# Antibody Fv variants against an ArnR1-like winged helix-turn-helix domain-containing protein

Target sequence: MAKKYKSWELYMCLALNRLVMELDLDLYQGGLEEKLDEILAKKDAKLPKSEISYEIKSNHQMTNKILSKLEELGLIKIEFEDPSYNISITKEGVLYIRKYNEFYISMYEDIIKDHYKFRQIPAWFRTK

Starting Fv, with heavy (HC) and light (LC) chains each numbered sequentially: VH: QVQLKESGPGLVQPSQTLSLTCTVSGFSLTSYVVNWVRQATGRGLEWMGGVKINGNTSYNSALKSRLTITRDTSKSQVFLKMHSLQSEDTATYYCARTPVGLFDFNFALEAWGQGTTVTVSS VL: DIQMTQSPASLSASLGETVTIECRASEDIDDDLAWYQQKPGKSPQLLIYNADNLETGVPSRFSGSGSGTQYSLKINSLQSEDVASYFCQHREFPLYTFGGGTKLELK

Predicted starting complex, target first:
């Protein structure tokens, strides 16, 4: 699959949905915004950079650019924990996916299914 | 009309704490990343750290143990506090902003303050 | 970590000449490179981002080129106001790395 057909927003969508999966939460539950600080403080939902690279099927340079953009937007947090960088989603990142996931899925449905070789959108891509 | 302006003491003694303020205008701290960069005489530019649009910070690992960056979005100010100053910390200190576009990877420091010179001498 | 090597460290040129400043990365940086101009006593100013994109307000006599590990800043028809130090910069997650600088002077 040639990487030139994927947009930057698709890469961000794939990465953020993978990070949200680690939280194992009902994304559309009532009062989520008020609960997120507590939820995120209790869960150890960090992924190494290599897991994100594997998820998006990209080289380390592209992975670095995507993670840097997500960090600048405040959607993830990056921490060095010897010997690797660990990535966690922020409150803002969770709310971003809740707000835009249905839009991204509607735009990229066939590409997402082909990316994972699934007949349906992956279950962890939650929609309302 | 984008402006950044650094302020703080010009002279500080060794072992003391440096406190600098970056006052910004023409943009919101919730829409742009602000970084601190310093330049010692006869040396190049060194990135110190930055504050992201959600308030999270990142730091140069060499400085992290003694450096704190904070902000007050209502006052349009970013703060730098650095402990245990040494003569090697003598430099001009700049704040600079990075654009935050969703669909490009422009990480350049597009607007800079005038800088404030800090001398650490006994 | 990626190292940025800038050359030459200094150069002298006459008005109207074309000058080229080079920046080499220790590995492929995929055009994630910026150029800054710092006039004497002033703060740096962005000239070029992403290797070849001219920042708004920068004169068209400035241009950037390169790919992979090798990048160049070119100044056509040198003007007296171009006397400055020039720095390349790469952002390698999560750090910013600058080249050592090139001091440009008039003959």
């Amino acid at each position: 699959m040639a990487k030139k057909y994927k947009s930057w927003e698709l890469y961000m969508c794939l990465a953020l949905n993978r990070l949200v999966m680690e939280l194992d939460l009902d994304l559309y539950q009532g009062g989520l915004e008020e609960k997120l600080d507590e939820i995120l403080a209790k869960k150890d939902a960090k992924l190494p950079k290599s897991e994100i690279s594997y998820e998006i099927k990209s080289n380390h340079q592209m992975t670095n650019k995507i993670l840097s953009k997500l960090e600048e937007l405040g959607l993830i947090k990056i921490e060095f924990e010897d010997p690797s960088y660990n990535i966690s989603i922020t409150k803002e990142g969770v709310l971003y996916i809740r707000k835009y996931n249905e839009f991204y899925i509607s735009m990229y449905e066939d590409i997402i299914k082909d990316h994972y070789k699934f007949r349906q959108i992956p279950a962890w891509f939650r929609t309302k | 009309q984008v402006q950044l302006k650094e302020s703080g003491p010009g002279l500080v003694q060794p072992s003391q704490t440096l406190s600098l303020t970056c006052t910004v205008s023409g943009f919101s701290l919730t829409s742009y990343v602000v970084n601190w960069v310093r330049q010692a005489t006869g040396r190049g530019l060194e990135w110190m750290g930055g504050v992201k649009i959600n308030g999270n910070t990142s730091y140069n690992s060499a400085l992290k143990s003694r450096l704190t960056i904070t902000r007050d979005t209502s006052k349009s100010q970013v703060f730098l506090k650095m402990h245990s100053l040494q003569s090697e910390d003598t430099a001009t200190y700049y704040c600079a902003r990075t654009p935050v576009g969703l669909f490009d990877f422009n990480f350049a420091l597009e607007a800079w303050g005038q800088g404030t010179t800090v001398t650490v001498s006994s | 970590d990626i190292q940025m090597t800038q050359s030459p460290a200094s150069l002298s040129a006459s008005l109207g000449e074309t000058v080229t400043i080079e920046c080499r990365a220790s590995e492929d940086i995929d055009d994630d490179l910026a150029w800054y101009q710092q006039k004497p006593g002033k703060s740096p100013q962005l000239l070029i981002y992403n290797a070849d994109n001219l920042e708004t307000g920068v004169p068209s006599r400035f241009s950037g080129s390169g790919s992979g590990t090798q990048y160049s800043l070119k100044i056509n028809s040198l003007q007296s106001e171009d006397v400055a130090s020039y720095f390349c910069q790469h952002r390698e997650f999560p750090l910013y790395t600058f080249g050592g600088g090139t001091k440009l002077e008039l003959k």

All structures and effects on binding described here are computed predictions, not laboratory measurements.

## HC Leu102Ile/Phe105Leu, LC Phe93Leu

HC Leu102 contacts target Leu73, HC Phe105 lies against target Trp8, Lys65, Ile66 and Lys69, and LC Phe93 covers target Asn64, Leu67, Ile78 and Tyr85. Predicted binding is reduced. No reliable binding mode emerges, so the contacts offer no explanation.

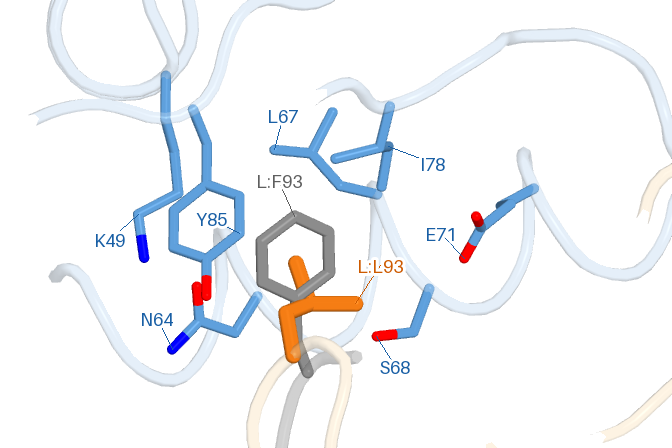
LC Phe93Leu near target Leu67, Ile78 and Tyr85, with the old side chain gray, the new one orange and target residues blue. The close-ups each come from a single predicted structure, whose polar contacts are dashed; some don't hold up in repeat predictions, and the text doesn't count them.

## HC Thr98Val/Phe105Trp, LC Ile29Leu

HC Thr98 grazes target Glu72, HC Phe105 sits between target Trp8 and Lys69, and LC Ile29 has no consistent target contact. The variant is computed to be strongly unfavorable. Its placement is uncertain; tryptophan may be too large for position 105, but its effect is not isolated.

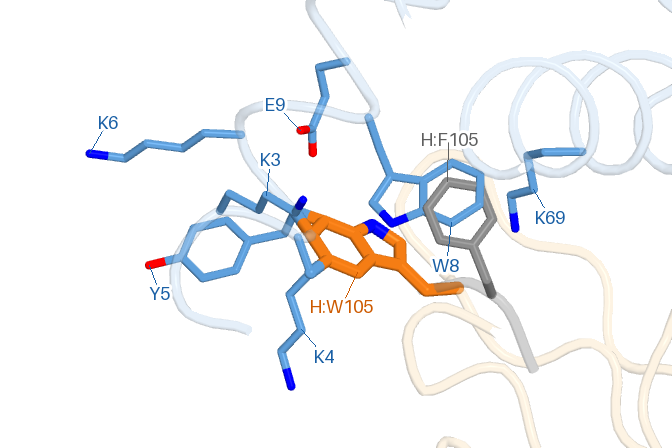
HC Phe105Trp with target Trp8, Glu9 and Lys69.

## HC Phe107Tyr, LC Tyr96Trp

HC Phe107 rests on target Ser68, Lys69 and Glu72, while LC Tyr96 only brushes Glu72. Predicted binding falls sharply. The complex cannot be modelled reliably, though the added hydroxyl at the closely packed position 107 is a plausible cause.

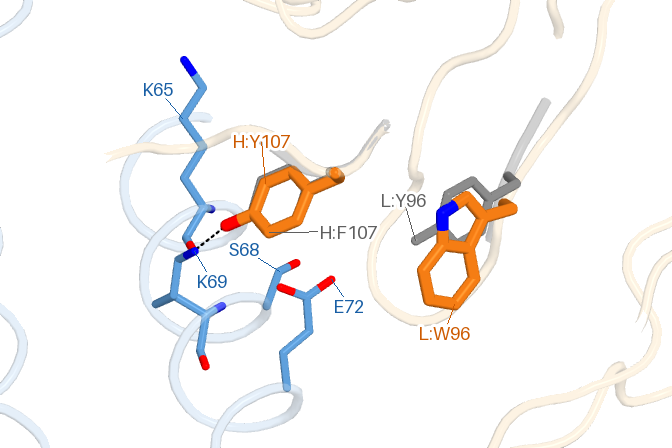
HC Phe107Tyr and LC Tyr96Trp with target Ser68, Lys69 and Glu72.

## HC Lys52Ala/Ile53Leu, LC Phe93Leu

In CDR-H2, HC Lys52 contacts target Glu71 and HC Ile53 contacts target Leu73. LC Phe93 occupies the target patch around Leu67 and Ile78. Predicted binding is improved, and this variant becomes the parent sequence.

HC Ala52 meets target Glu72, and HC Leu53 keeps Leu73 while forming a backbone-to-backbone hydrogen bond with Glu72. LC Leu93 contacts target Asn64, Leu67, Ser68 and Ile78 and makes a backbone hydrogen bond to Tyr85. HC Leu102 loses target Leu73, and LC Arg91 loses its hydrogen bond to target Ser68. Less bulk may let both loops settle closer, although no single mutation can be credited.

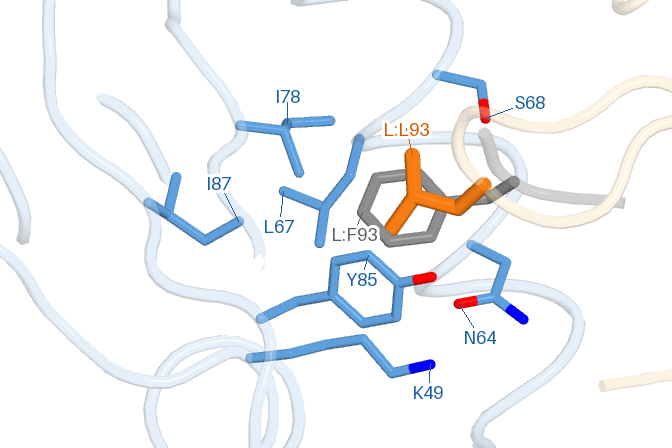
LC Phe93Leu with target Asn64, Leu67, Ser68, Ile78 and Tyr85.

## HC Leu102Ile, LC Pro94Thr

HC Leu102 now makes a backbone hydrogen bond to target Trp8, and LC Pro94 lies against target Tyr85. The pair is computed to be favorable and is carried into the parent sequence.

HC Ile102 preserves the hydrogen bond, while LC Thr94 contacts target Glu71 and Ile78. HC Ala52 also reaches Glu71, and the backbone hydrogen bond of LC Leu93 moves from target Tyr85 to Ser68. Removing the proline may let CDR-L3 fit better, but the two mutations are not separated.

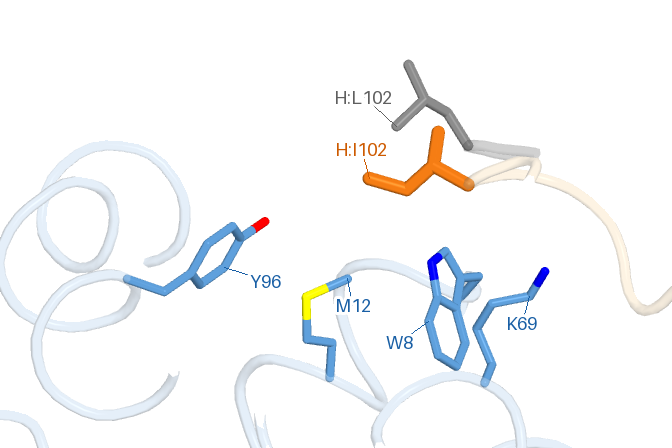
HC Leu102Ile with target Trp8, Met12 and Lys69.

## HC Leu53Arg, LC Leu93Tyr

HC Leu53 engages target Glu72 and Leu73; LC Leu93 sits among target Lys49, Asn64, Leu67, Ile78 and Tyr85. Predicted binding is greatly reduced, with no dependable arrangement of the complex. A charge beside target Leu73 and a larger ring at LC 93 could each disturb nonpolar packing.

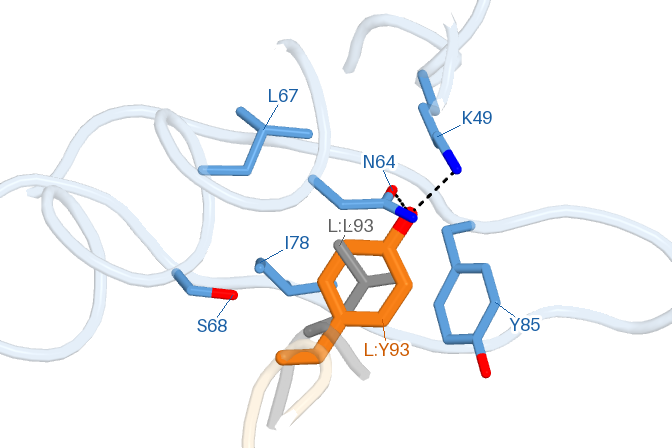
LC Leu93Tyr with target Leu67, Ile78 and Tyr85.

## HC Leu53Arg/Phe107Leu, LC Arg91Tyr

HC Leu53 contacts target Leu73, HC Phe107 spans target Lys65, Ser68, Lys69 and Glu72, and LC Arg91 forms salt bridges with target Glu71 and Glu72. This combination is computed to be highly unfavorable. No trustworthy complex results, but tyrosine cannot balance the two glutamates as arginine does, which may contribute.

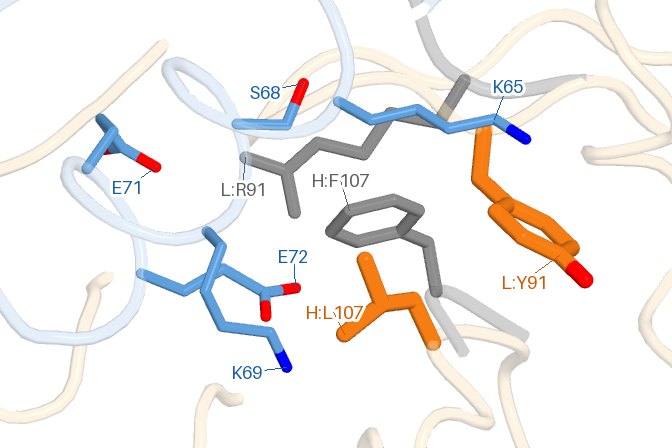
HC Phe107Leu and LC Arg91Tyr, overlaid on the parent complex, with target Lys69, Glu71 and Glu72.

## HC Val100Ile/Phe107Leu, LC Asp30Gln

HC Val100 touches target Leu73, and HC Phe107 lies along the target helix from Lys65 to Glu72. LC Asp30 contacts target Gln61 and forms a salt bridge with Lys65. Predicted binding drops steeply.

HC Ile100 has no consistent contact, HC Leu107 retains only target Ser68, and LC Gln30 keeps a backbone hydrogen bond to target Lys65 without the salt bridge. HC Asp104 and Phe105 also lose contacts with target Lys69. These losses apparently outweigh a new hydrogen bond from HC Thr98 to target Glu72.

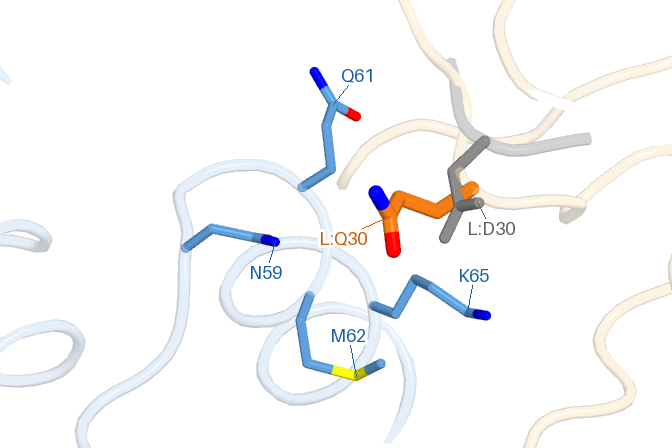
LC Asp30Gln with target Gln61, Met62 and Lys65.

## HC Val33Tyr/Thr98Ser

HC Val33 rests against target Glu72, which HC Thr98 only skims. Predicted binding is essentially unchanged, and the parent sequence is retained.

HC Tyr33 and Ser58 hydrogen-bond to target Glu71, and HC Ser98 to Glu72. However, HC Ala52 loses Glu71 and HC Asp104 loses its backbone hydrogen bond to target Lys69. Gains and losses may cancel, especially as new hydrogen bonds to glutamate must displace water.

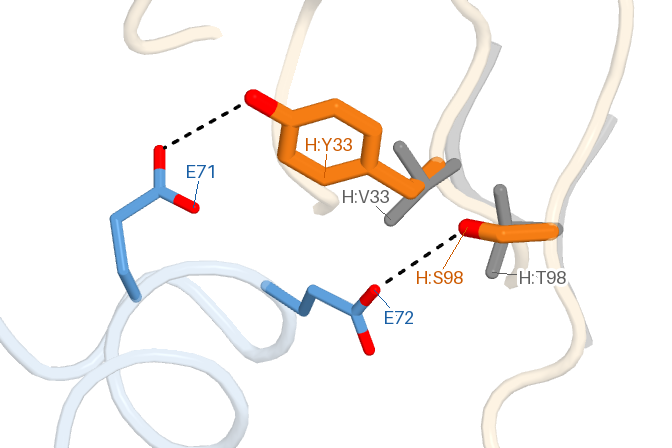
HC Val33Tyr/Thr98Ser with target Glu71 and Glu72.

## HC Val33Tyr/Phe105Leu, LC Tyr96Trp

HC Val33 and, marginally, LC Tyr96 touch target Glu72. HC Phe105 contacts target Trp8, Met62, Lys65, Ile66 and Lys69. The variant is computed to be about neutral and is not adopted.

HC Tyr33 and LC Trp96 keep similar contacts, and HC Leu105 retains all but target Ile66, suggesting that leucine fills the site adequately. Tolerance of LC Trp96 here points toward HC Phe107Tyr as the cause of their earlier joint loss, although the parent sequence differs.

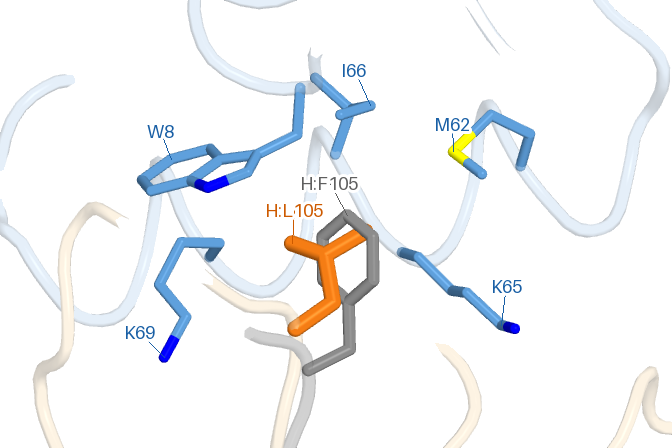
HC Phe105Leu with target Trp8, Met62, Lys65, Ile66 and Lys69.

## HC Ser58Ala/Ile102Arg, LC Asp32Arg

HC Ser58 grazes target Glu71, HC Ile102 makes a backbone hydrogen bond to target Trp8, and LC Asp32 lightly touches target Lys65. A large reduction in binding is predicted. The binding mode is unresolved; repulsion between the new arginines and target Lys65 and Lys69 is one possible reason.

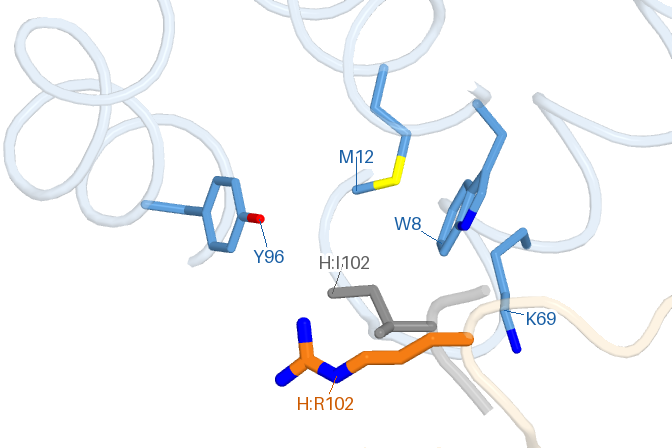
HC Ile102Arg with target Trp8, Met12 and Lys69.

## HC Asn56Asp/Val100Thr, LC Leu93Val

HC Asn56 brushes target Lys77 and Thr90, HC Val100 contacts target Leu73, and LC Leu93 fills the patch around target Leu67. The mutations are computed to be markedly unfavorable.

HC Asp56 remains peripheral, and HC Thr100 only skims target Lys69 and Leu73. LC Val93 keeps just target Asn64 and Ile78, while HC Ala52 and LC Thr94 lose target Glu71. Valine is probably too short at LC 93, and threonine may be too polar at HC 100.

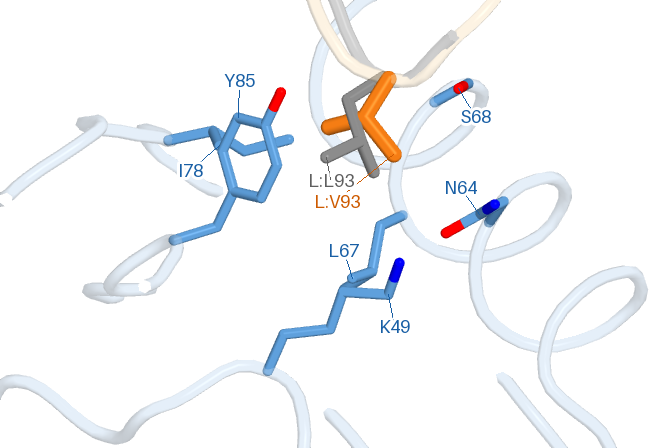
LC Leu93Val with target Asn64, Leu67, Ile78 and Tyr85.

## HC Val33Tyr/Asn54Leu/Phe105Trp

HC Val33 contacts target Glu72, HC Asn54 hydrogen-bonds to target Glu92 and the Gly74 backbone, and HC Phe105 lies beside target Trp8. Predicted binding is much reduced, and the Fv cannot be placed with confidence. Since HC Tyr33 is tolerated elsewhere, the likelier causes are leucine's inability to make side-chain hydrogen bonds or tryptophan's bulk.

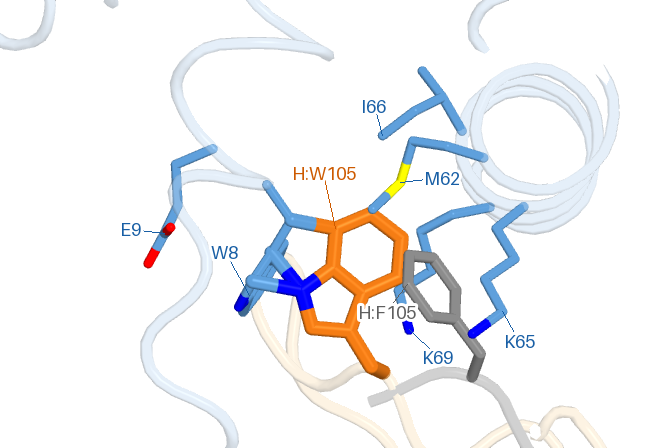
HC Phe105Trp with target Trp8, Met62, Lys65 and Lys69.

## HC Leu53Ile/Ile102Pro, LC Leu93Phe

HC Leu53 and Ile102 make backbone hydrogen bonds to target Glu72 and Trp8, respectively, and LC Leu93 contacts the target Leu67 patch. The result is computed to be strongly unfavorable, without a reliable complex. Two mutations restore starting residues, possibly undoing earlier gains, and proline may distort CDR-H3.

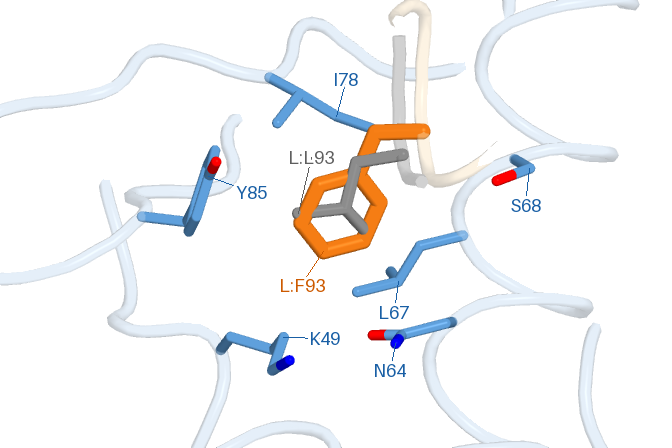
LC Leu93Phe with target Leu67, Ile78 and Tyr85.

## HC Val33Leu/Leu53Ser/Phe107Ser

HC Val33, Leu53 and Phe107 all contact target Glu72, with HC Leu53 also covering target Leu73. Predicted binding is severely reduced. The interface is not reliably defined, but the two serines would remove much of its nonpolar surface.

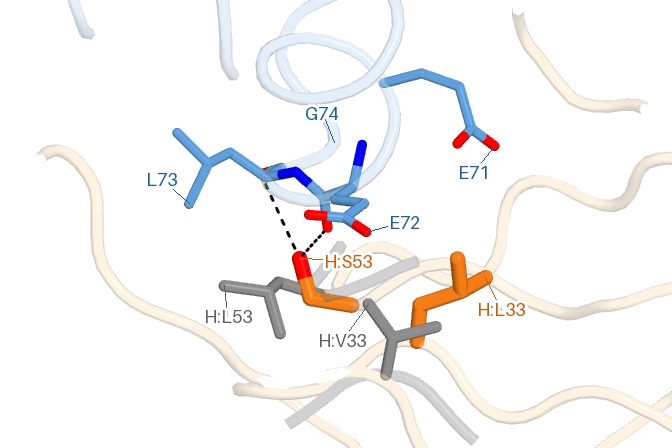
HC Val33Leu/Leu53Ser with target Glu71, Glu72, Leu73 and Gly74.

## HC Pro99Tyr/Phe105Leu

HC Pro99 grazes target Glu72, and HC Phe105 occupies the site beside target Trp8. Predicted binding shows little change, so the parent sequence stands.

HC Tyr99 only brushes target Lys69. HC Leu105 keeps target Trp8, Lys65 and Lys69 but loses Met62 and Ile66, while HC Val100 gains target Glu72. Position 99 appears peripheral, and leucine again seems adequate at 105.

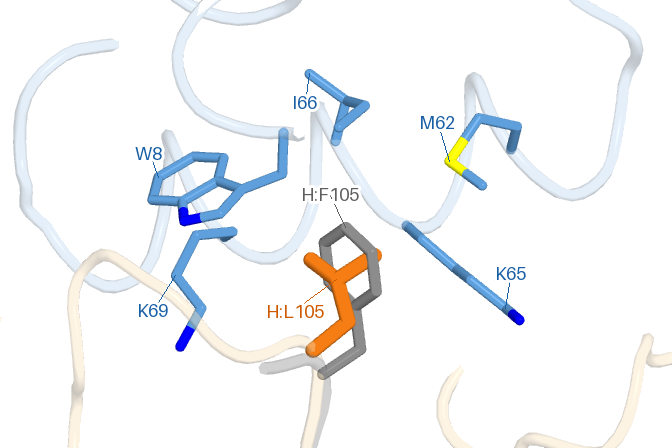
HC Phe105Leu with target Trp8, Met62, Lys65, Ile66 and Lys69.

## HC Lys52Ala/Ile53Leu/Leu102Ile, LC Phe93Leu/Pro94Thr

These five mutations define the best design, which has a confidently modelled interface and greatly improved predicted binding over the starting Fv.

Final sequence: VH: QVQLKESGPGLVQPSQTLSLTCTVSGFSLTSYVVNWVRQATGRGLEWMGGVALNGNTSYNSALKSRLTITRDTSKSQVFLKMHSLQSEDTATYYCARTPVGIFDFNFALEAWGQGTTVTVSS VL: DIQMTQSPASLSASLGETVTIECRASEDIDDDLAWYQQKPGKSPQLLIYNADNLETGVPSRFSGSGSGTQYSLKINSLQSEDVASYFCQHRELTLYTFGGGTKLELK

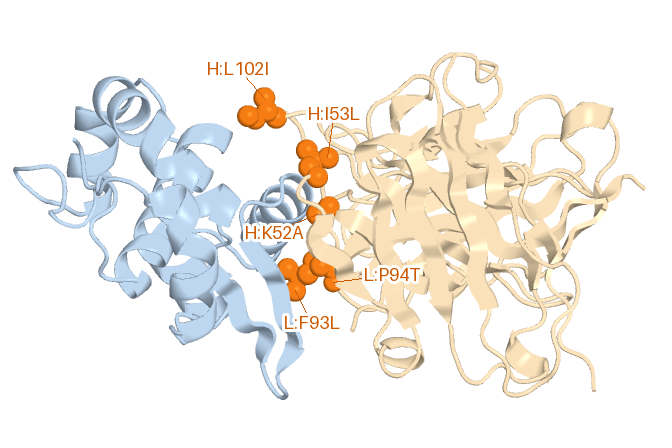
The final complex, with the target pale blue, the Fv pale orange and side chains that differ from the start as orange spheres.

The predictions favor nonpolar packing along the target helix from Gln61 to Leu73. HC 107 appears to need phenylalanine, whereas HC 105 accepts phenylalanine or leucine in the final background. Target Leu73 is best served by HC Leu53 and Val100, and the target Leu67/Ile78/Tyr85 patch by LC Leu93 with Thr94 beside it. The best design also has a small residue at HC 52 and isoleucine at HC 102.

The favored polar partners are LC Asp30 for target Lys65, LC Arg91 for target Glu71 and Glu72, and HC Asn54 for target Gly74 and Glu92. Extra hydrogen bonds to Glu71 and Glu72 bring no net predicted gain.

The predictions argue against tryptophan at HC 105, replacing HC Phe107 or Val100, charged or small polar residues at HC 53, aromatic or shorter residues at LC 93, proline at HC 102, and added positive charge near the target lysines. Each of these is inferred from combined mutations.